A binder for this site on guanylate kinase from Epsilonproteobacteria faces a mixed chemical problem. The surface is largely helical, with greasy and aromatic side chains lying among lysines and glutamates. Covering the greasy parts risks burying a charge, and a buried charge needs a partner to replace the water it loses.

The target sequence is: MHNDFNLLILSGPSGAGKSTLTKYLQEKIPKTHFSLSTTTRKPREGEVDGLHYNFVSEEEFKQGIEKGQFLEWAIVHNHYYGTSKIPVEKALKEGKIVIFDIDVQGHEILKKHYPNACSVFISTKNQEILKERLLLRGTDSKETIEKRLINAYKEMQCLESFDYLIINEDLEKSKEIILSIAKTLVHRLKAFNFEKICKAWKNETL

The starting binder is an antibody Fv: VH: EVQLVESGGGLVQPGGSLRLSCAASGFTVRLYIMHWVRQAPGKGLEWVASILDFLGVAYYADSVKGRFTISADTSKNTAYLQMNSLRAEDTAVYYCAREKRYYLDYWGQGTLVTVSS VL: DIQMTQSPSSLSASVGDRVTITCRASQRVDGNLYLAWYQQKPGKAPKLLIYSAIFPASGVPSRFSGSRSGTDFTLTISSLQPEDFATYYCQQDSIDNPPTFGQGTKVEIK

A model of the two together, with the target as the first chain:
Amino acid sequence: MHNDFNLLILSGPSGAGKSTLTKYLQEKIPKTHFSLSTTTRKPREGEVDGLHYNFVSEEEFKQGIEKGQFLEWAIVHNHYYGTSKIPVEKALKEGKIVIFDIDVQGHEILKKHYPNACSVFISTKNQEILKERLLLRGTDSKETIEKRLINAYKEMQCLESFDYLIINEDLEKSKEIILSIAKTLVHRLKAFNFEKICKAWKNETL
Amino acid sequence: EVQLVESGGGLVQPGGSLRLSCAASGFTVRLYIMHWVRQAPGKGLEWVASILDFLGVAYYADSVKGRFTISADTSKNTAYLQMNSLRAEDTAVYYCAREKRYYLDYWGQGTLVTVSS
Amino acid sequence: DIQMTQSPSSLSASVGDRVTITCRASQRVDGNLYLAWYQQKPGKAPKLLIYSAIFPASGVPSRFSGSRSGTDFTLTISSLQPEDFATYYCQQDSIDNPPTFGQGTKVEIK
């Protein structure tokens, strides 16, 4: 039994606070599953296989692609990253809220596969002041500044495909917002069976 | 209802100048990256110049830097390409196109520029 | 700089055939490489067909699909129709502006 209303997708730049908000959700919501990414990158000091990532070889990853084992995958800094299908489907069958931390391309792919998933872009204050920095006349060459401005605007246009934006200036406010989003995932009307609701309202055995 | 209409093409001698216009409707030119892309007869597509008027930023292909200027007029909802010091290799159909999130979702019909003696 | 190489340069096919066009980036590109496919009929402007390597644009028939494997991108037409005879271009766009186009693949009737 799948309930893609239980899917919460977080995206945003490194340092935006996604891991802190994810940990907070896991502490406050009884049944959560964090979807652990699979990568061909070698572990960094202090990283543990099965805890931080599923670390695999490039050959193993490519075989997984051919066998349809990934919901989404991308190349990031010359390494593969992907989301394994089976753990996600198992967590959904167990009625857990499944939390993803993925990039904007993975977000688009996942939303196609799970159209009722809820997506949140977590922005830093640096990205919020993006407009001010994009309008700044810095000491860099005109070409360098212009390239930076265009690239930043293209990234901002990707926000358009998300359900929510959290500008993480005040961590405690951001925690309140993300918890509210997570608690409401399964209360969207399409998550309910109309016939079952009507029968229960009439006080009949379902 | 998004439409882009180019105009201003024609025959010009080498060293001459032309100004192309791209009149837009159905969206605000200032808020999108606008591109000029050209296609020489029987050849592929070549990017020429881009502008994001909202941020005051424009950039150019190396082949046209210093000769071409892209601009926009918010009051007319129109992008322009000022082409100076034209060369025979600039002969092409010139398209304007709108970019939304890394792809060019709408294109004009094109306007032909012929640079010939 | 990222160069996009298309193959084949041209092909001949019959109505109903499965057609595959490949576009290769000159090197691996981090994360945000957004590849698009365009269809261009003679005398007409290019039309966006596929965005973000895999998603069909609005109004594009389901016979068109895109896929990616590493630096290789593929446009597939599952059952070629008479209106599909055209030239197809890939275009990369990434954080590193400007966009670059493949040289094109002409699909002709056999």
């Amino acid at each position: 039994m799948h309930n893609d209303f239980n899917l919460l997708i977080l995206s945003g730049p490194s340092g935006a606070g996604k891991s802190t908000l994810t940990k907070y959700l896991q502490e406050k919501i009884p049944k959560t599953h964090f979807s652990l990414s699979t990568t061909t990158r070698k572990p960094r000091e202090g990283e543990v296989d099965g805890l931080h990532y599923n670390f695999v070889s490039e050959e193993e990853f490519k075989q997984g692609i051919e066998k349809g084992q990934f919901l989404e995958w991308a190349i990031v800094h010359n390494h593969y990253y992907g989301t394994s299908k089976i753990p996600v489907e198992k967590a959904l069958k167990e009625g857990k809220i499944v939390i993803f931390d993925i990039d904007v391309q993975g977000h688009e792919i996942l939303k196609k596969h799970y159209p009722n998933a809820c997506s949140v872009f977590i922005s830093t204050k640096n990205q919020e002041i993006l407009k001010e920095r994009l309008l700044l006349r810095g000491t860099d060459s005109k070409e360098t500044i212009e390239k930076r401005l265009i690239n930043a605007y293209k990234e901002m246009q990707c926000l358009e495909s998300f359900d929510y934006l959290i500008i993480n200036e005040d961590l405690e406010k951001s925690k309140e917002i993300i918890l509210s989003i997570a608690k409401t995932l399964v209360h969207r009307l399409k998550a309910f069976n109309f016939e079952k609701i009507c029968k229960a309202w009439k006080n009949e055995t379902l | 209802e998004v439409q882009l209409v180019e105009s201003g093409g024609g025959l010009v001698q080498p060293g001459g100048s032309l100004r192309l216009s791209c009149a837009a409707s159905g969206f605000t030119v200032r808020l999108y990256i606008m591109h000029w892309v050209r296609q020489a007869p029987g050849k592929g597509l070549e990017w020429v110049a881009s502008i994001l008027d909202f941020l005051g930023v424009a950039y150019y292909a190396d082949s046209v830097k210093g000769r071409f200027t892209i601009s926009a007029d918010t009051s007319k909802n129109t992008a322009y390409l000022q082409m100076n010091s034209l060369r025979a290799e600039d002969t092409a159909v010139y398209y304007c196109a709108r970019e939304k999130r890394y792809y060019l979702d709408y294109w004009g019909q094109g306007t032909l520029v012929t640079v010939s003696s | 700089d990222i160069q996009m190489t298309q193959s084949p340069s041209s092909l001949s096919a019959s109505v109903g055939d499965r057609v595959t066009i490949t576009c290769r980036a000159s090197q691996r590109v981090d994360g945000n490489l957004y590849l698009a496919w365009y269809q261009q009929k003679p005398g007409k402007a290019p039309k966006l067909l596929i965005y973000s390597a895999i998603f069909p644009a609005s109004g594009v028939p389901s016979r068109f699909s895109g896929s990616r494997s590493g630096t290789d991108f593929t446009l597939t037409i599952s059952s070629l129709q008479p209106e599909d005879f055209a030239t197809y271009y890939c275009q990369q766009d990434s954080i590193d502006n400007p966009p670059t186009f493949g040289q094109g693949t002409k699909v002709e009737i056999k």

All structures and binding outcomes here are computed, and none has been tested by experiment. Numbering runs sequentially along each chain. Binder residues are marked heavy or light, and all others belong to the target. Each mutant is compared with the working design, the best so far.

## Two aromatics on the CDR1 loops

The first mutant combines heavy L31->Y with light D30->V, G31->W and N97->D. Heavy L31 hydrogen-bonds through its backbone to Y153, light D30 and G31 bond to the backbone of I75, H77 and N78, and light N97 grazes the target. What would you expect?

Predicted binding weakens, and no reliable pose emerges. Valine cannot make aspartate's side-chain bonds and tryptophan may crowd a close backbone pairing, but no single mutation can be blamed.

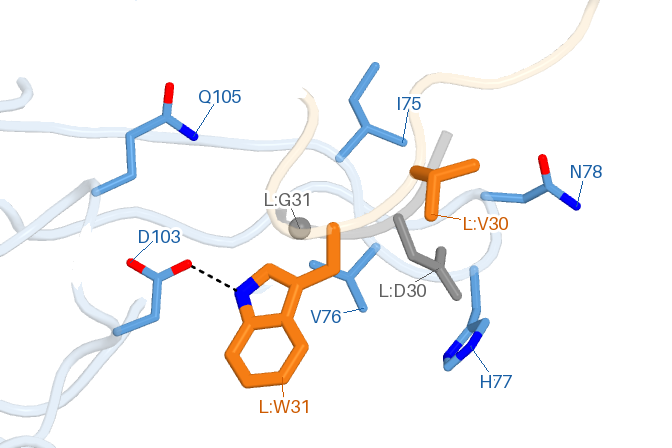
Light G31->W and D30->V near target I75, H77 and N78, with old side chains gray, new ones orange and target residues blue. Each close-up shows one of several predicted models, with close polar atoms joined by dashes; the discussion ignores those that don't recur across predictions.

## Around the heavy CDR3

Next come heavy L52->I, R101->A and Y102->N, with light F55->E. Heavy L52 rests on I150 and Y153, heavy R101 pairs with E108, heavy Y102 covers K154 and C158, and light F55 covers E108, I109 and K112. A colleague expects poorer binding. Do you agree?

The prediction agrees, by a wide margin, and gives no dependable pose. Removing three large side chains probably strips away packing, while the new glutamate may repel E108.

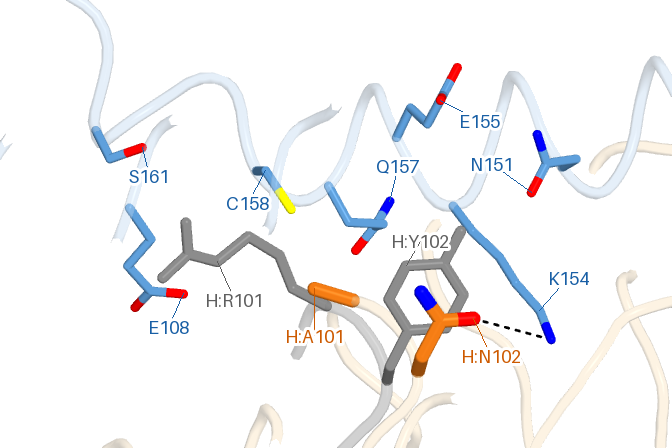
Heavy R101->A and Y102->N near target E108, K154 and C158.

## An amide at heavy 55

Heavy L55 lies against L149 and Y153. What does heavy L55->N do to predicted affinity?

It lowers it, leaving the pose uncertain. Asparagine is close to leucine in size but polar, so this patch probably wants a hydrophobic partner.

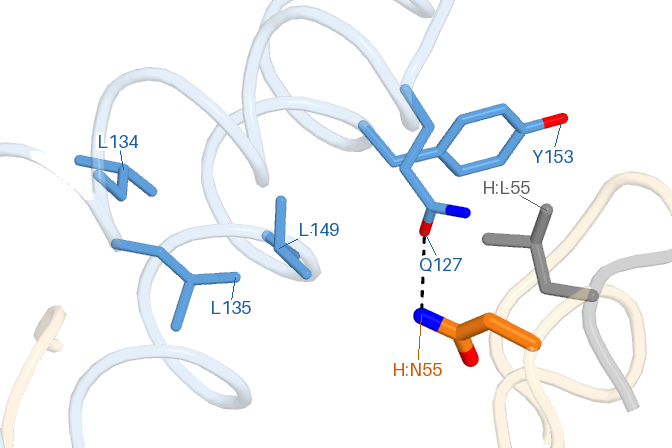
Heavy L55->N near target L149 and Y153.

## Reversing a charge

Heavy K100 forms a salt bridge with E160, and light I95 touches N151 and bonds to it through the backbone. With heavy K100->E and light I95->V, would predicted binding get stronger?

No, it stays about the same, although the pose changes. Heavy E100 now brushes I75, V76 and H77, and light V95 has no lasting contact. The rearrangement makes either mutation hard to interpret.

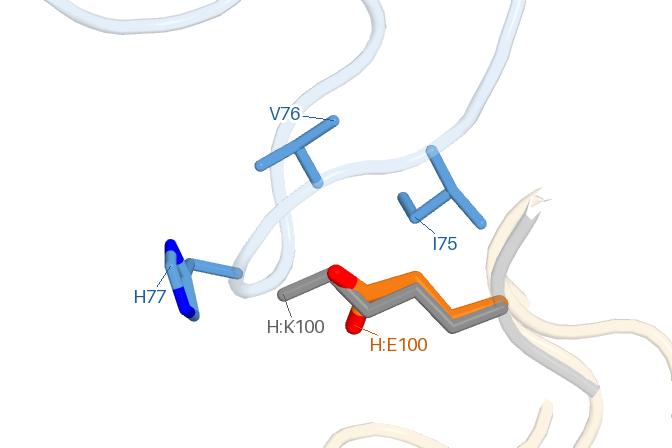
Heavy K100->E near target I75, V76 and H77, with the old binder laid onto the new pose.

## Two aliphatic swaps

Heavy L31 and light I95 make backbone hydrogen bonds to Y153 and N151 respectively. What would you expect from heavy L31->I with light I95->A?

Expect roughly unchanged binding. Both bonds persist, heavy I31 adds one to Q157, and light A95 still touches N151. Backbone bonds plausibly tolerate such modest side-chain changes.

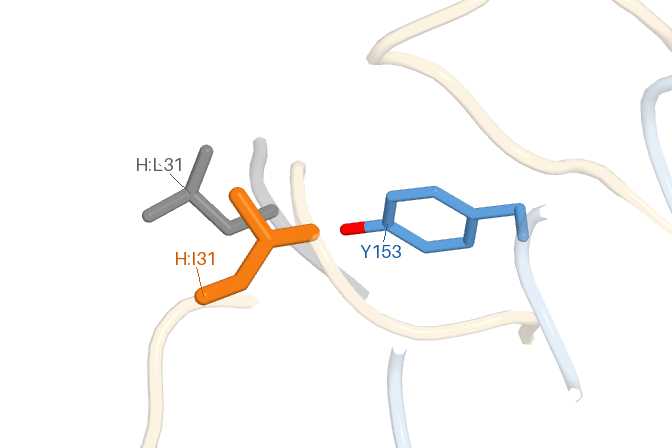
Heavy L31->I beside target Y153.

## Lysine and phenylalanine

Heavy R101 pairs with E108 and lies along Q157 and C158, while heavy Y102 covers K154 and C158 and bonds to the E155 backbone. Is it true that heavy R101->K with Y102->F gives poorer predicted binding?

No, the mutant is predicted to bind more strongly and becomes the working design. Heavy K101 pairs with E160, heavy F102 sits against V104, K154 and E155, and light Y51 takes up E108. A ring without a hydroxyl may settle more easily beside V104, though the two mutations share the credit.

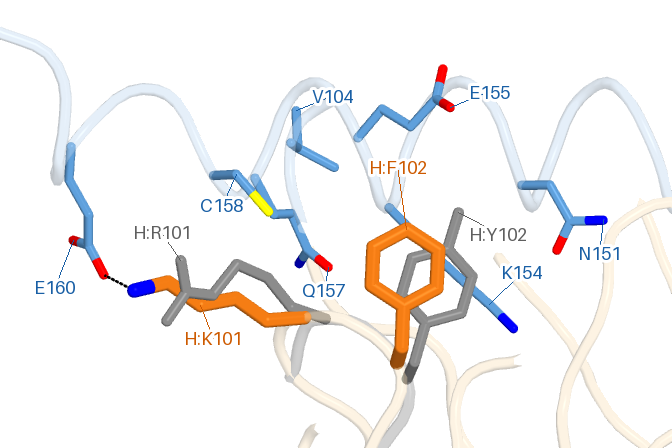
Heavy Y102->F and R101->K among target V104, K154, C158 and E160.

## Two light-chain aspartates

Light D30 hydrogen-bonds to H77, and light D96 forms a salt bridge with R148. What do light D30->I and D96->Y do to predicted affinity?

They lower it, and the pose shifts. Light I30 meets A74, while light Y96 reaches V76, H77 and N151 and bonds to D103. Heavy F102 loses V104. The new contacts apparently fail to repay those given up.

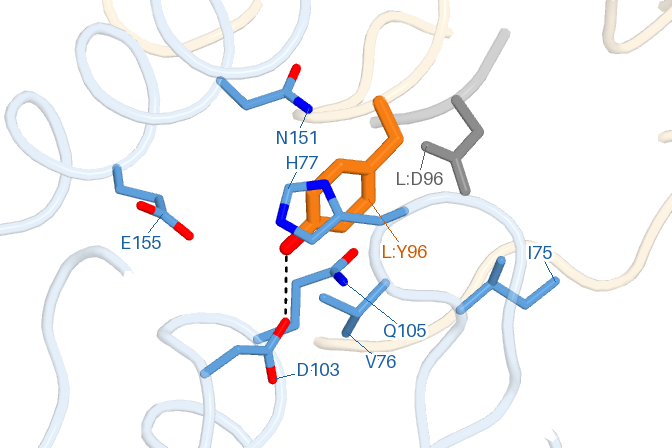
Light D96->Y near target V76, H77, D103 and N151, with the old binder laid onto the new pose.

## Across the heavy loops

Heavy I33 touches I150 and K154, heavy L55 now only skims L149 and Y153, and heavy K101 and F102 hold their new contacts. With heavy I33->D, L55->F, K101->R and F102->Y, would predicted binding strengthen?

No, it stays about level. Heavy D33 pairs with K154, and heavy F55 spreads over L149, I150 and Y153. Heavy R101 lacks the E160 bridge, and heavy Y102 leaves V104 and bonds to N151. Gains may be offsetting the reversal of the earlier pair.

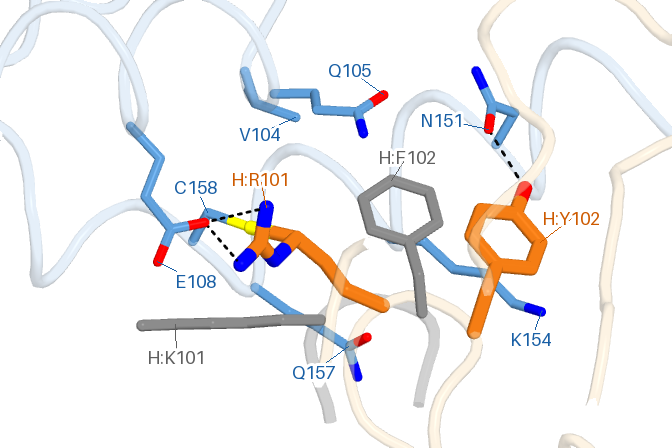
Heavy K101->R and F102->Y near target V104, N151, K154 and C158.

## Heavy positions 32 and 54

Heavy Y32 grazes Q157, and heavy F54 leans on Y153. What would you expect from heavy Y32->R with F54->S?

Expect weaker binding, with no trustworthy pose. Serine is probably too small and polar to cover Y153, although the arginine could also contribute.

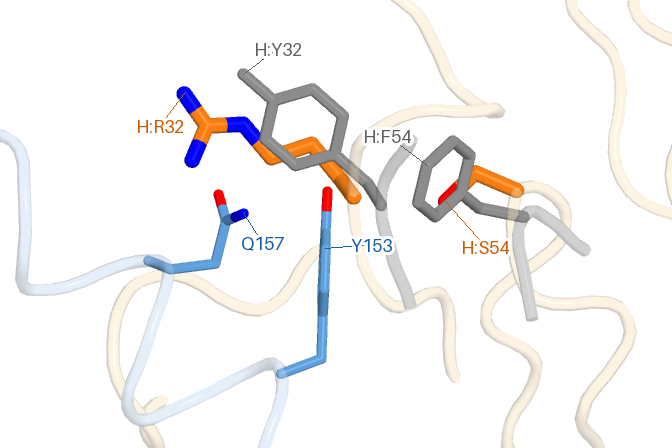
Heavy Y32->R and F54->S near target Y153 and Q157.

## Leucine and serine in the CDR3 loops

Heavy K100 pairs with E160, and light P98 just reaches K147. A colleague expects heavy K100->L with light P98->S to bind more poorly. Would you?

Predicted binding is comparable. Heavy L100 rests on Q157, and light S98 remains marginal. Two mutants have now given up this salt bridge without evident cost, so it seems dispensable.

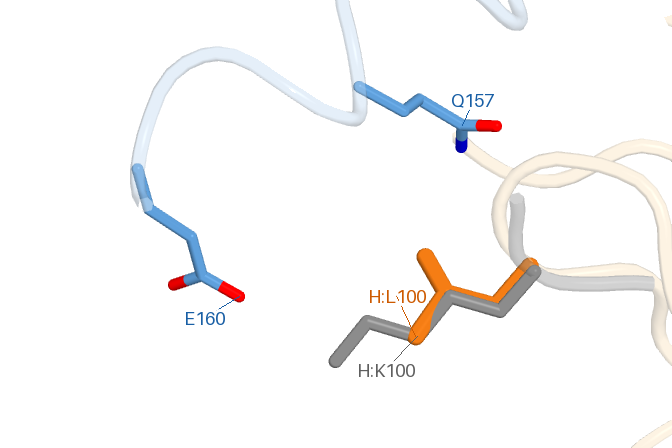
Heavy K100->L near target Q157 and E160.

## An amide at heavy 99

Heavy E99 lies against K154 and forms a salt bridge with it. What does heavy E99->Q do to predicted affinity?

It raises it, and the mutation is carried forward. Heavy Q99 hardly meets K154 or Q157. Heavy K101 trades its E160 bridge for a backbone bond to Q157, and light D96 gains one to K147. The contacts do not clearly explain the gain. Perhaps burying the glutamate costs more than it returns, since K154 also has light D93 as a partner.

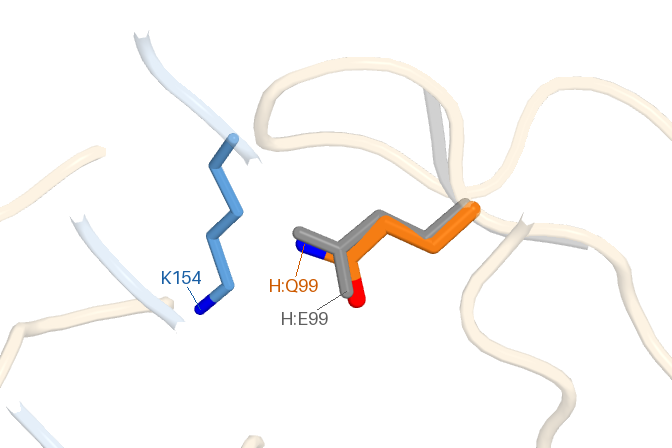
Heavy E99->Q beside target K154.

## Shortening light 28

Light R28 pairs with E58 and touches I75 and N78. With light R28->N, would predicted binding get stronger?

No, it holds about steady, although light N28 keeps only a faint contact with N78. The salt bridge is probably exposed enough for water to compensate.

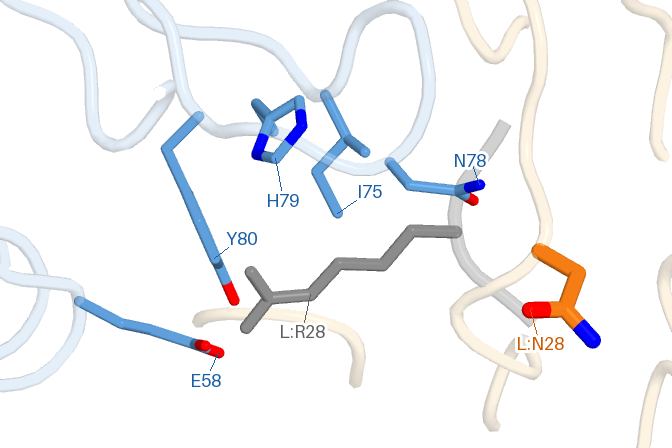
Light R28->N near target E58, I75 and N78.

## Leucine and arginine for two rings

Heavy F54 rests on Y153, and light Y34 on Q105. What would you expect from heavy F54->L with light Y34->R?

Expect stronger binding, which makes this mutant the working design. Heavy L54 still covers Y153, suggesting that a hydrophobic side chain suffices without a ring. Light R34 keeps Q105 and adds a hydrogen bond to N151, which may outweigh its closeness to the positive K154. Neither mutation is tested alone.

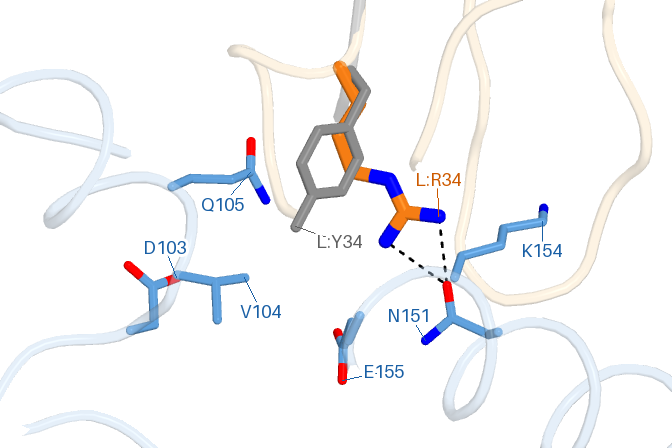
Light Y34->R near target Q105, N151 and K154.

## An amide at light 96

Light D96 forms a salt bridge with R148. Is it true that light D96->N gives poorer predicted binding?

No, the result is comparable. Light N96 merely brushes K147, so the bridge appears to add little. The earlier loss with tyrosine here more likely reflects its bulk or the accompanying light D30->I.

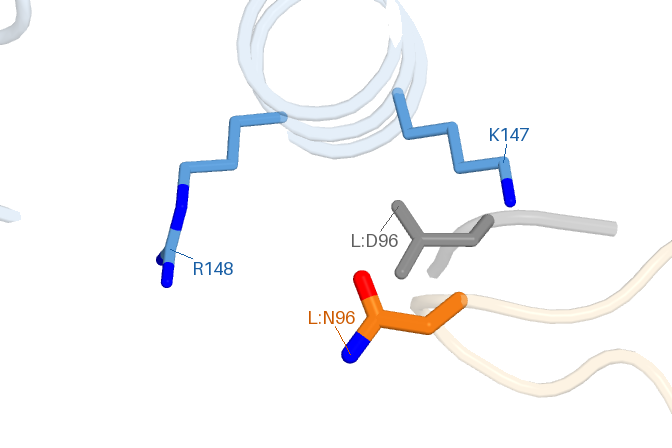
Light D96->N near target K147 and R148.

## Mutations on both flanks

This mutant carries heavy L31->F, I33->K and Y59->M, with light R28->Y. Heavy L31 bonds to Y153, heavy I33 touches K154, heavy Y59 skims I150, and light R28 pairs with E58. What happens to predicted affinity?

It falls sharply. Heavy F31 keeps the backbone bond, heavy M59 grazes K147, and light Y28 bonds to E58. Heavy K33, however, places a positive charge beside K154, which loses its packing against light D93. Repulsion is a likely culprit, though it is not isolated.

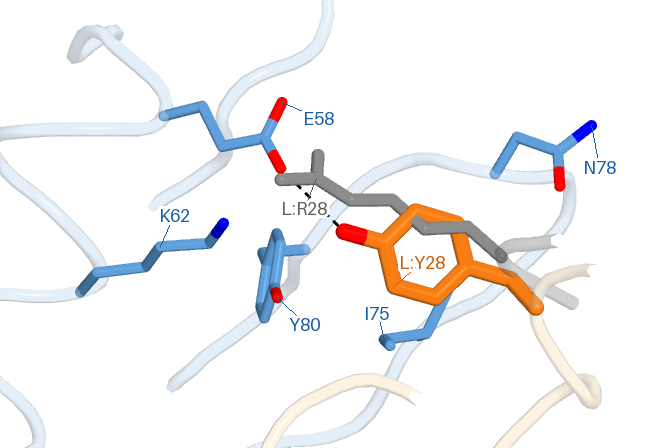
Light R28->Y near target E58, K62 and I75.

## A ring and three polar changes

Heavy R30 and D53 make no persistent target contact, heavy L55 touches L149, and light D93 pairs with K154. With heavy R30->S, D53->R and L55->F plus light D93->E, would predicted binding strengthen?

Yes, and the mutant is kept. Heavy F55 covers L149, I150 and Y153, light E93 retains the salt bridge, and heavy Y59 gains a bond to E146. Heavy S30 and R53 stay out of steady contact. Broader hydrophobic coverage is a plausible reason, but heavy F55 also appears in an earlier neutral mutant and cannot take sole credit.

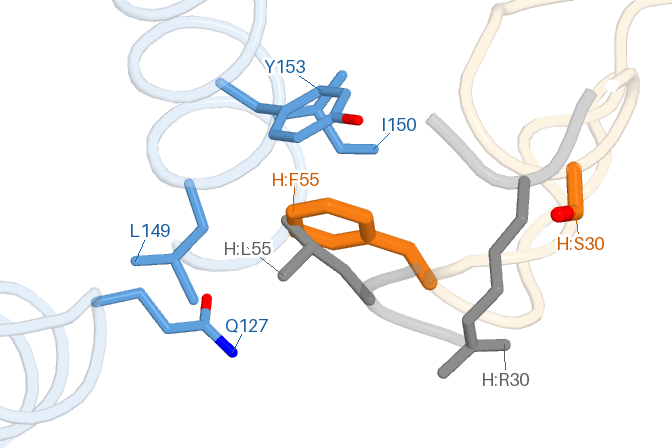
Heavy L55->F and R30->S, with target L149, I150 and Y153.

## What this target wants

That mutant is the best overall, with a confidently modelled interface and far better predicted binding than the start. It carries heavy R30->S, D53->R, F54->L, L55->F, E99->Q, R101->K and Y102->F, with light Y34->R and D93->E.

Its sequence is: VH: EVQLVESGGGLVQPGGSLRLSCAASGFTVSLYIMHWVRQAPGKGLEWVASILRLFGVAYYADSVKGRFTISADTSKNTAYLQMNSLRAEDTAVYYCARQKKFYLDYWGQGTLVTVSS VL: DIQMTQSPSSLSASVGDRVTITCRASQRVDGNLRLAWYQQKPGKAPKLLIYSAIFPASGVPSRFSGSRSGTDFTLTISSLQPEDFATYYCQQESIDNPPTFGQGTKVEIK

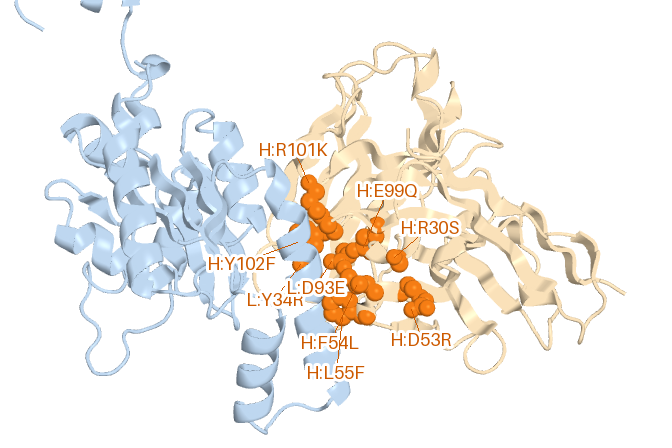
The whole final complex, with the target pale blue, the binder pale orange and side chains that differ from the start as orange spheres.

The predictions favor hydrophobic side chains at heavy 52, 54 and 55 to cover L149, I150 and Y153. They also favor lysine at heavy 101 along Q157 and C158, together with phenylalanine at heavy 102 against V104 and K154. Around K154, the preferred arrangement has an acid at light 93, neutral glutamine at heavy 99 and arginine at light 34 reaching N151. The best design also keeps light F55 over I109 and light D30 bonded to H77, though these are only ever changed alongside other residues.

The salt bridges from heavy 100, light 28 and light 96 look optional. The predictions argue against a small polar residue at heavy 55 and, less certainly, against serine at heavy 54, lysine at heavy 33, great bulk at light 31 or 96, and shrinking heavy 101 and 102 together.